# Side-chain replacements in a minibinder against a HicB family protein

The target was a predicted nuclease of the RNase H fold, HicB family, from Lachnospiraceae.

Target sequence: MSNKIAYPVVLTPDECGYLVYVPAFNIDTSGENMADAMEMARDAIGIIGIEYQDQGIELPSVDSGKIVTEKDDIVTYVDIDFDTYRLKCDNKKVRKNVTIPYYLNVKAEKLGLNFSRILEEALLAKVGY

Starting binder: SFEAFLRYLVREGMLPPSIAEYYIRLLRRGEISEKEKAMARRVYERAKKRPPGQRRVHPFPLR

In silico complex, binder last:
């Protein structure tokens, strides 16, 4: 049995695609077509749901009660596995080849420093985070 | 400006601060089109009409 959770999603046709509402999370998003709209809903649920989990906030119930719709609205469901979604987010790292002074490498390795973490912190400071 | 709009969404609780900083980074790199900005504002107009509680907007893909 998969660890997927399915949440209801309301798609409202618009001139340029679909406006999207996720009642369980009270999220609004959009998509260029129905497939894009469903992917955008899944992405929004994933990002906000992970934030809830990281803050110790309980995920919303899949039971959203009565779903209010307008004319031409489409009610569908989007499944998500939050564990798999976290892995997807973590896999968006890039590899860089760098050269550092030999003495600095020796000292850093002896201290057990995490080169990637240090580089990330330095870059964040330089790019204005 | 659109950066001001994103920061406004954070103040309203509609957008997490970490997500807004990611979007601002994309904006500064020129990676958000005018069409995408317009759609984000349309998404906001829908979100502000939602029931009381924590309203959230997700105007762009993150991955």
């Amino acid at each position: 049995m998969s660890n997927k959770i399915a949440y209801p999603v309301v798609l409202t046709p618009d001139e340029c695609g679909y406006l999207v509402y996720v009642p369980a999370f009270n999220i609004d998003t959009s998509g260029e077509n129905m497939a894009d709209a469903m992917e955008m809903a899944r992405d929004a649920i994933g990002i906000i749901g992970i934030e809830y989990q990281d803050q110790g906030i309980e995920l919303p119930s899949v039971d959203s009660g009565k779903i209010v719709t307008e004319k031409d609205d489409i009610v569908t469901y989007v499944d998500i596995d939050f564990d798999t979604y976290r892995l997807k987010c973590d896999n968006k790292k890039v590899r860089k080849n760098v050269t550092i002074p030999y003495y600095l490498n020796v000292k850093a390795e002896k201290l057990g420093l995490n080169f990637s973490r240090i580089l990330e912190e330095a870059l964040l400071a330089k790019v204005g985070y | 400006s659109f950066e001001a709009f994103l920061r406004y969404l954070v103040r309203e609780g509609m957008l997490p601060p970490s997500i807004a900083e990611y979007y601002i980074r994309l904006l500064r790199r020129g990676e958000i089109s005018e069409k995408e900005k317009a759609m984000a504002r349309r998404v906001y107009e829908r979100a502000k009409k939602r029931p009381p509680g924590q309203r959230r907007v997700h105007p762009f893909p993150l991955r």

Nothing here was measured in a lab: every structure and every effect on binding was a computed prediction.

## F60W

The first candidate replaced the binder's loop residue Phe60, which only grazed the target's Met40. F60W was predicted to bind much more loosely than the starting design, our first baseline.

Tryptophan made no better contact with Met40. The binder's Arg56 traded its salt bridge to target Glu51 for a hydrogen bond to Tyr52, and packing against target Thr12 and Thr29 was lost. The larger ring may have unsettled its neighbours.

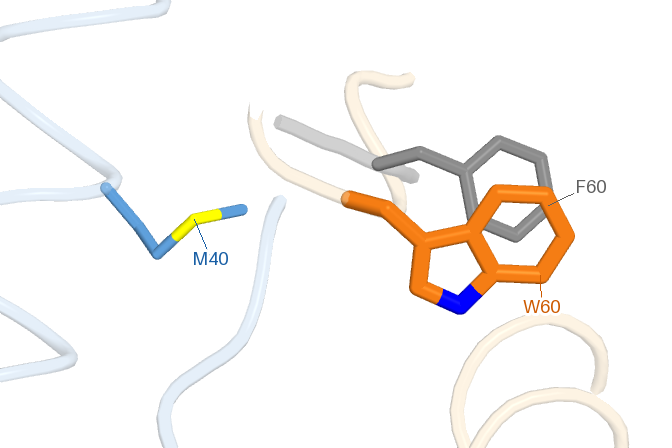
F60W beside Met40, with the old side chain gray, the new one orange and target residues blue. The close-ups each come from a single predicted structure, whose polar contacts are dashed; the text follows the consensus of the predictions, so the two can differ.

## R56E

Binder Arg56 sat in a short strand, pairing its backbone with the target's Asn26 and Asp28, resting against Ile27 and Ile48, and forming a salt bridge with Glu51. The predicted outlook for R56E was strongly negative.

Glutamate kept the backbone bonds and both isoleucine contacts, but the salt bridge went, as did binder His58's packing against target Thr29. Putting a negative charge near Glu51 was the likely problem.

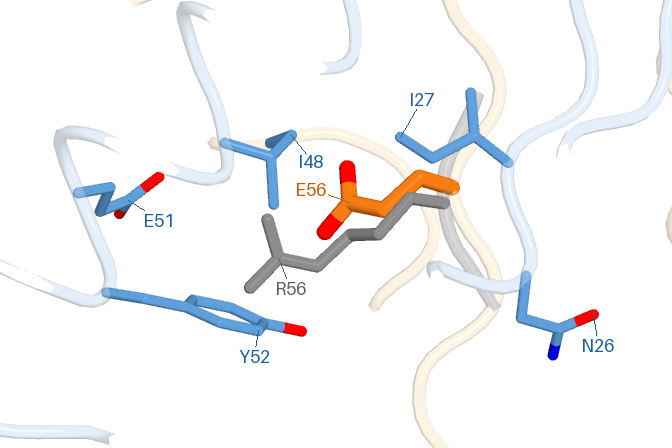
R56E among the target's Asn26, Ile27, Ile48, Glu51 and Tyr52.

## P16L

Pro16, in a binder loop, lay just within reach of the target's Glu51. With P16L, predicted binding came out stronger, and this candidate became the baseline.

Leucine settled against Glu51, its longer side chain probably covering helix surface that proline could hardly reach. Binder His58 again lost its packing against target Thr29, so that loss alone was unlikely to explain the earlier setbacks.

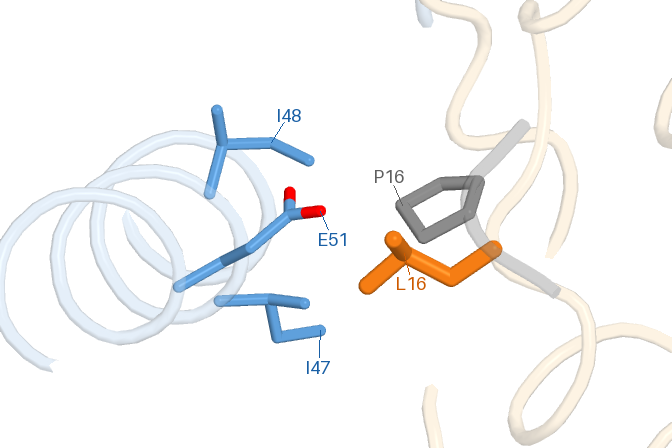
P16L next to the target's Ile47, Ile48 and Glu51.

## K35E

Lys35, on the binder's third helix, merely brushed the target's Cys16. In the model, K35E was a major setback for binding.

Glutamate found no stable partner, and so small a change in contacts did not explain the result. I suspect longer-range electrostatics, since the target was rich in acidic residues.

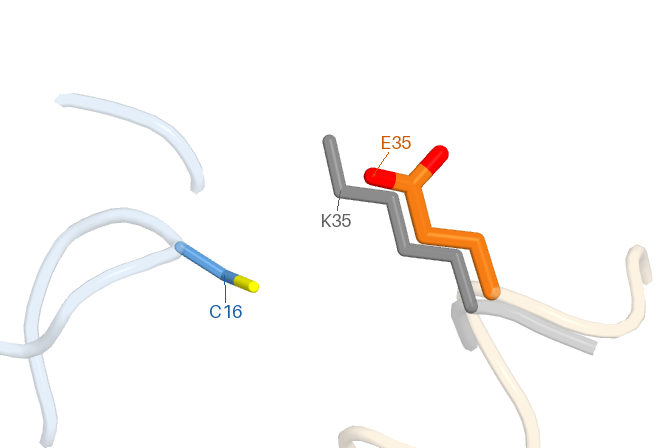
K35E near the target's Cys16.

## A47H

Further along that helix, binder Ala47 sat against the target's Asp28. I'd call A47H a heavy loss for predicted binding.

The complex could not be placed with confidence, leaving no new contacts to interpret. Most likely, a space that suited a methyl group could not take a ring.

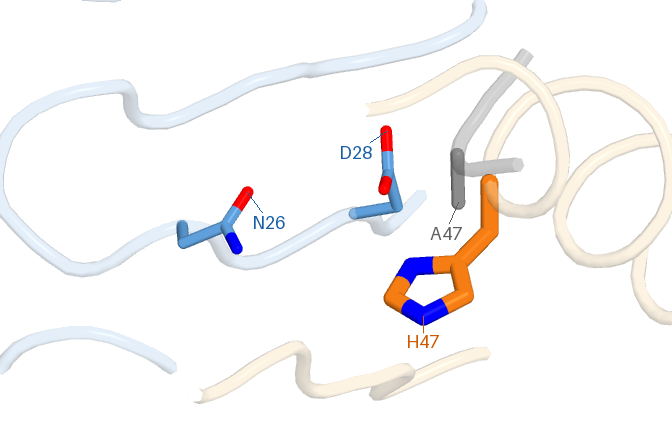
A47H with the target's Asn26 and Asp28.

## R42K

Arg42, also on the binder's third helix, formed a salt bridge with the target's Asp14 and leaned on Leu19. R42K was expected to leave affinity about intact, and the baseline kept arginine.

Lysine preserved the salt bridge but gave up Leu19, with small contact changes elsewhere. The positive charge seemed to matter more than the group carrying it.

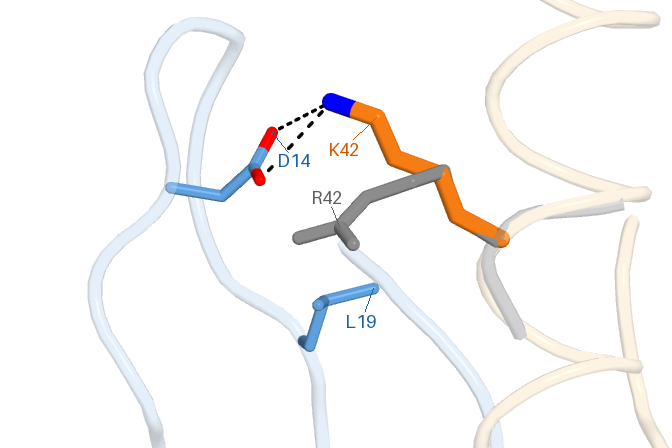
R42K with the target's Asp14 and Leu19.

## R50K

The binder's loop residue Arg50 lay against the target's Tyr21 and Asp28 and formed a salt bridge with the latter. R50K was predicted to bind far more loosely than the baseline.

Lysine retained the salt bridge and the Tyr21 contact but no longer nestled against Asp28, and binder Gln54 lost a hydrogen bond to target Tyr52. Here charge was apparently insufficient, and arginine's broad, flat guanidinium group may have supplied the fit.

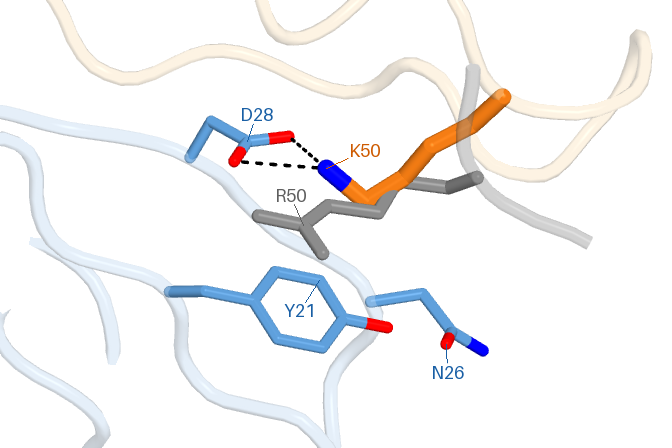
R50K with the target's Tyr21, Asn26 and Asp28.

## L62I

Near the binder's C-terminus, Leu62 rested on the target's Ile47 and made a backbone hydrogen bond to Lys92. The computed outlook for L62I was neutral, and it was not carried forward.

Isoleucine held on to Ile47. The Lys92 bond disappeared, while binder Pro51 and Gly53 gained backbone bonds to target Asn26. A hydrophobic side chain of the same size evidently served about as well.

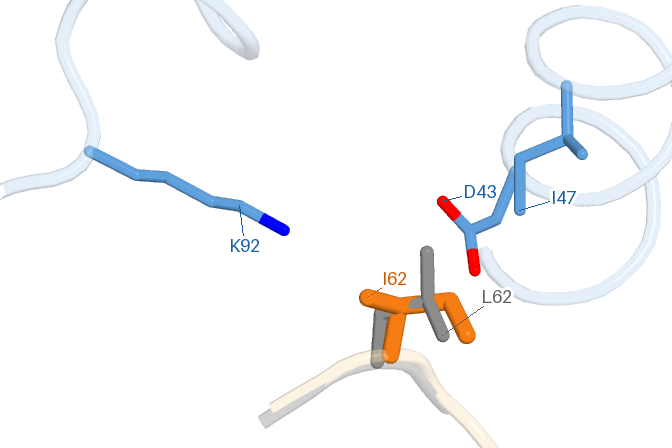
L62I with the target's Asp43, Ile47 and Lys92.

## R55L

Arg55, just before the binder's strand, had only a glancing contact with the target's Asn26. With R55L, modelled binding came out much weaker than for the baseline.

Leucine lay against target Ile48, while the neighbouring binder Arg56 lost its hold on Ile27. The new hydrophobic contact may have pulled this segment out of position, and a positive charge was lost too.

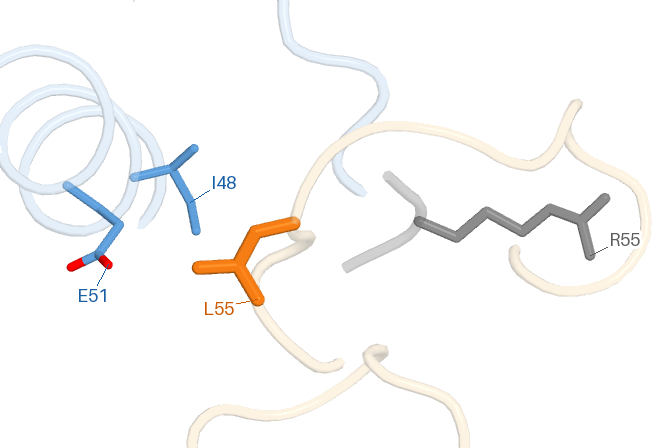
R55L near the target's Ile48 and Glu51, with the old binder laid onto the new pose.

## M39D

Met39, on the binder's third helix, covered the target's Cys16 and Ser30. M39D was a setback for predicted binding.

Aspartate left Cys16 and scarcely reached Ser30. Gains elsewhere, including a salt bridge from binder Lys35 to target Glu32, did not compensate. A short, charged side chain was probably a poor substitute for a long, nonpolar one on this patch.

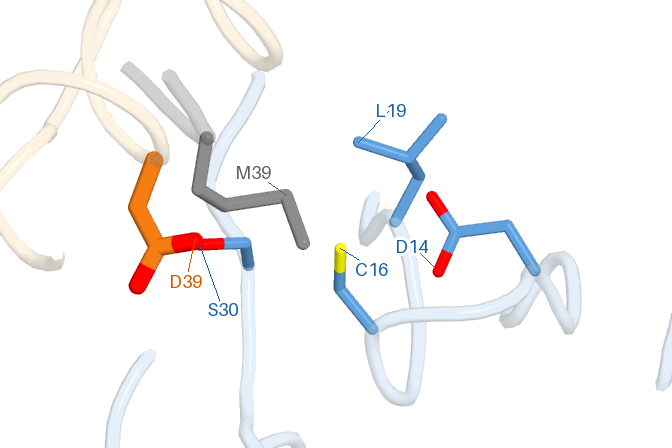
M39D with the target's Asp14, Cys16, Leu19 and Ser30.

## K35I

This candidate returned to binder Lys35 and its faint contact with the target's Cys16. I'd count K35I as a loss for predicted binding, though a smaller one than K35E.

Isoleucine made no lasting target contact, and binder Met39 came away from target Ser30. Both replacements fitted a role for charge: removing the positive charge hurt, and reversing it hurt more.

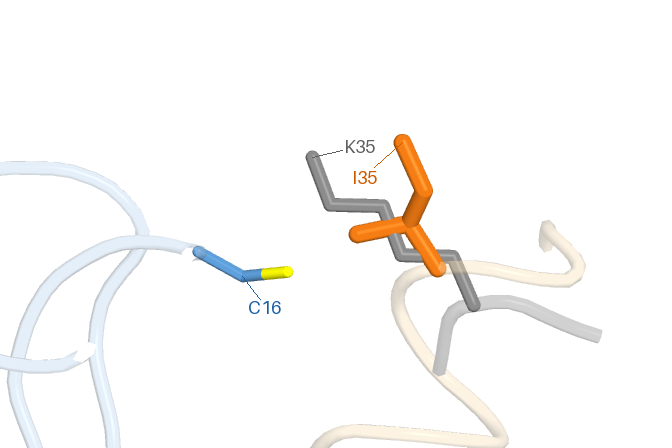
K35I near the target's Cys16.

## A47Y

Binder Ala47, tucked against the target's Asp28, was next changed to tyrosine. A47Y was expected to lower affinity sharply.

As with histidine, no reliable binding arrangement emerged. Both results suggested that the helix approached the target's strand too closely here to admit a bulky residue.

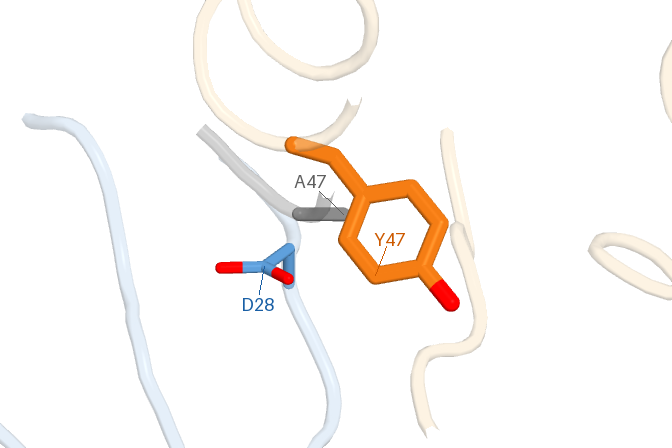
A47Y beside the target's Asp28.

## F60L

Binder Phe60, at the fringe of the target's Met40, was now changed to leucine. F60L was predicted to bind more tightly and joined P16L in the baseline.

Leucine itself still only skimmed Met40. The gains lay elsewhere: the binder's Val43, His58 and Leu62 closed onto the target's Ser30, Thr29 and Asp43, respectively. Taken with F60W, this suggested that less bulk let the surrounding residues seat better.

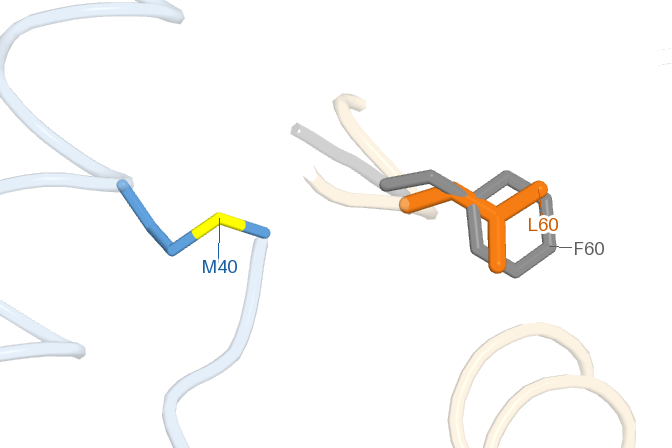
F60L beside the target's Met40.

## P52E

The binder's loop residue Pro52 had no consistent contact with the target. The predicted outlook for P52E was neutral, and the baseline stayed as it was.

Glutamate made only a marginal approach to target Asn26. The position was probably exposed enough to tolerate even a negative charge.

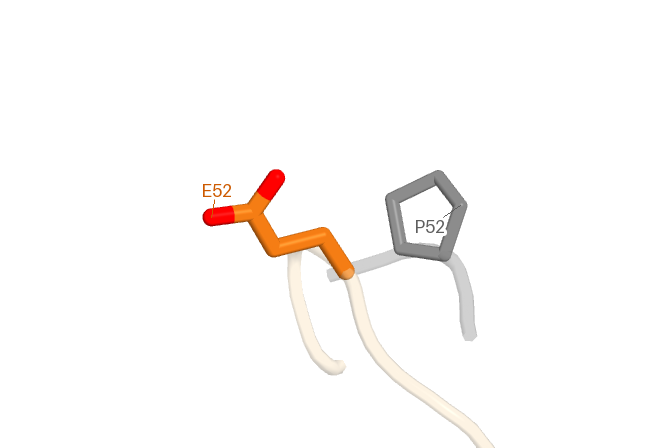
P52E, with no target residue close enough to be drawn.

## L62A

In the current baseline, binder Leu62 lay against the target's Asp43 and Ile47. With L62A, predicted binding came out weaker.

Alanine lost Ile47 and hardly reached Asp43. Since isoleucine had been tolerated, the likely cost was the hydrophobic bulk covering Ile47.

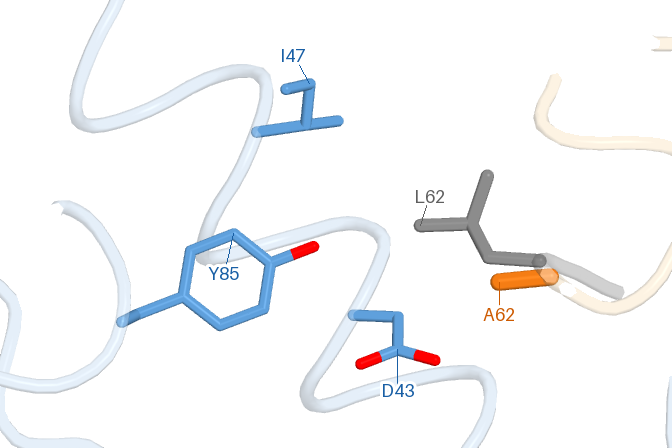
L62A with the target's Asp43, Ile47 and Tyr85.

## P61W

Pro61, in the binder's C-terminal loop, sat on the target's Met40. In the model, P61W was a severe setback for binding.

Tryptophan actually touched more of the target, lying along Asp36, Glu39 and Met40 and hydrogen bonding to Asp36. The contacts therefore did not explain the drop, though losing proline's backbone restraint may have contributed.

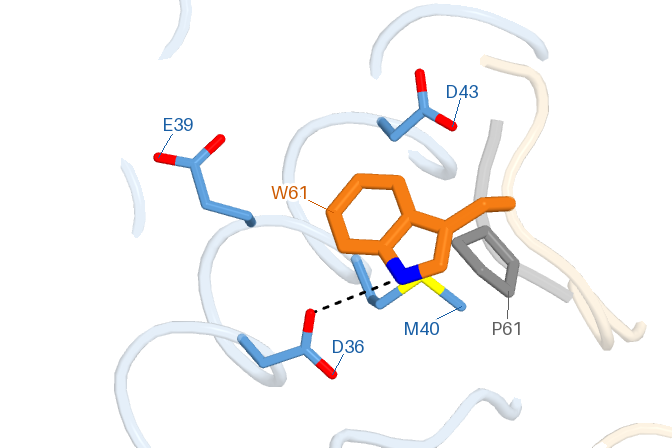
P61W with the target's Asp36, Glu39, Met40 and Asp43.

## I19M

Ile19, on the binder's second helix, rested against the target's Ile47. I'd call I19M a win for predicted binding, and it entered the baseline alongside P16L and F60L.

Methionine kept the same partner, so the contacts offered no clear explanation. Its flexible, unbranched side chain may have fitted Ile47 more comfortably.

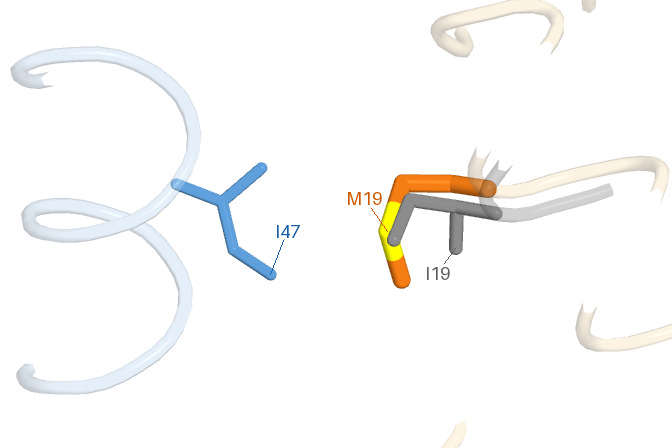
I19M against the target's Ile47.

## L62K

Binder Leu62, still against the target's Asp43 and Ile47, was changed to lysine. L62K was expected to lower affinity and was not kept.

Lysine made only fleeting contacts with target Asp43, Ile47, Tyr85 and Cys89, and formed no salt bridge. As with alanine, the loss of firm hydrophobic contact with Ile47 was the probable cause.

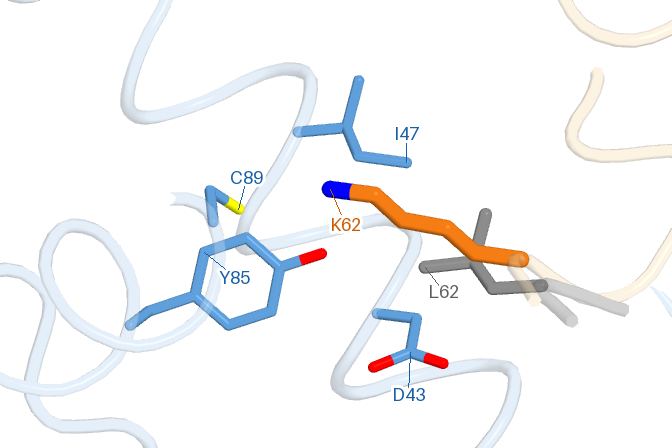
L62K with the target's Asp43, Ile47, Tyr85 and Cys89.

## The resulting design

The best design carried P16L, I19M and F60L. It was predicted to bind far better than the start, with a confidently modelled interface.

Final binder: SFEAFLRYLVREGMLLPSMAEYYIRLLRRGEISEKEKAMARRVYERAKKRPPGQRRVHPLPLR

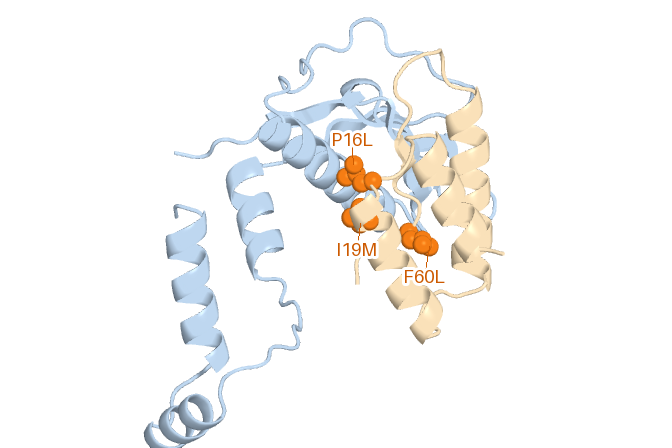
The whole final complex, with the target pale blue, the binder pale orange and the side chains that differ from the start as orange spheres.

## What the predictions favored

The modelled interface rested on the binder's third helix and on a short strand whose Arg56 and His58 paired with the target's backbone at Asn26 and Asp28. Along the helix and the loop after it, the predictions favored basic residues facing target acids: Arg42 to Asp14, Arg46 (never varied) to Glu70, and Arg50 to Asp28. Lysine sufficed at binder position 42, but not at 50. Binder Lys35, Arg55 and Arg56 were also best left alone, although the final model lacked Arg56's salt bridge to target Glu51.

Around that core, the predictions favored medium-sized hydrophobic side chains on the binder: Leu16 against target Ile48 and Glu51, Met19 and leucine or isoleucine at 62 against Ile47, and Met39 over Cys16 and Ser30. Binder position 47 did best as alanine, 60 as leucine and 61 as proline.

They disfavored large rings at binder positions 47, 60 and 61, acidic residues at 35, 39 and 56, and alanine or lysine at 62. Extra contacts alone were no guarantee of stronger predicted binding.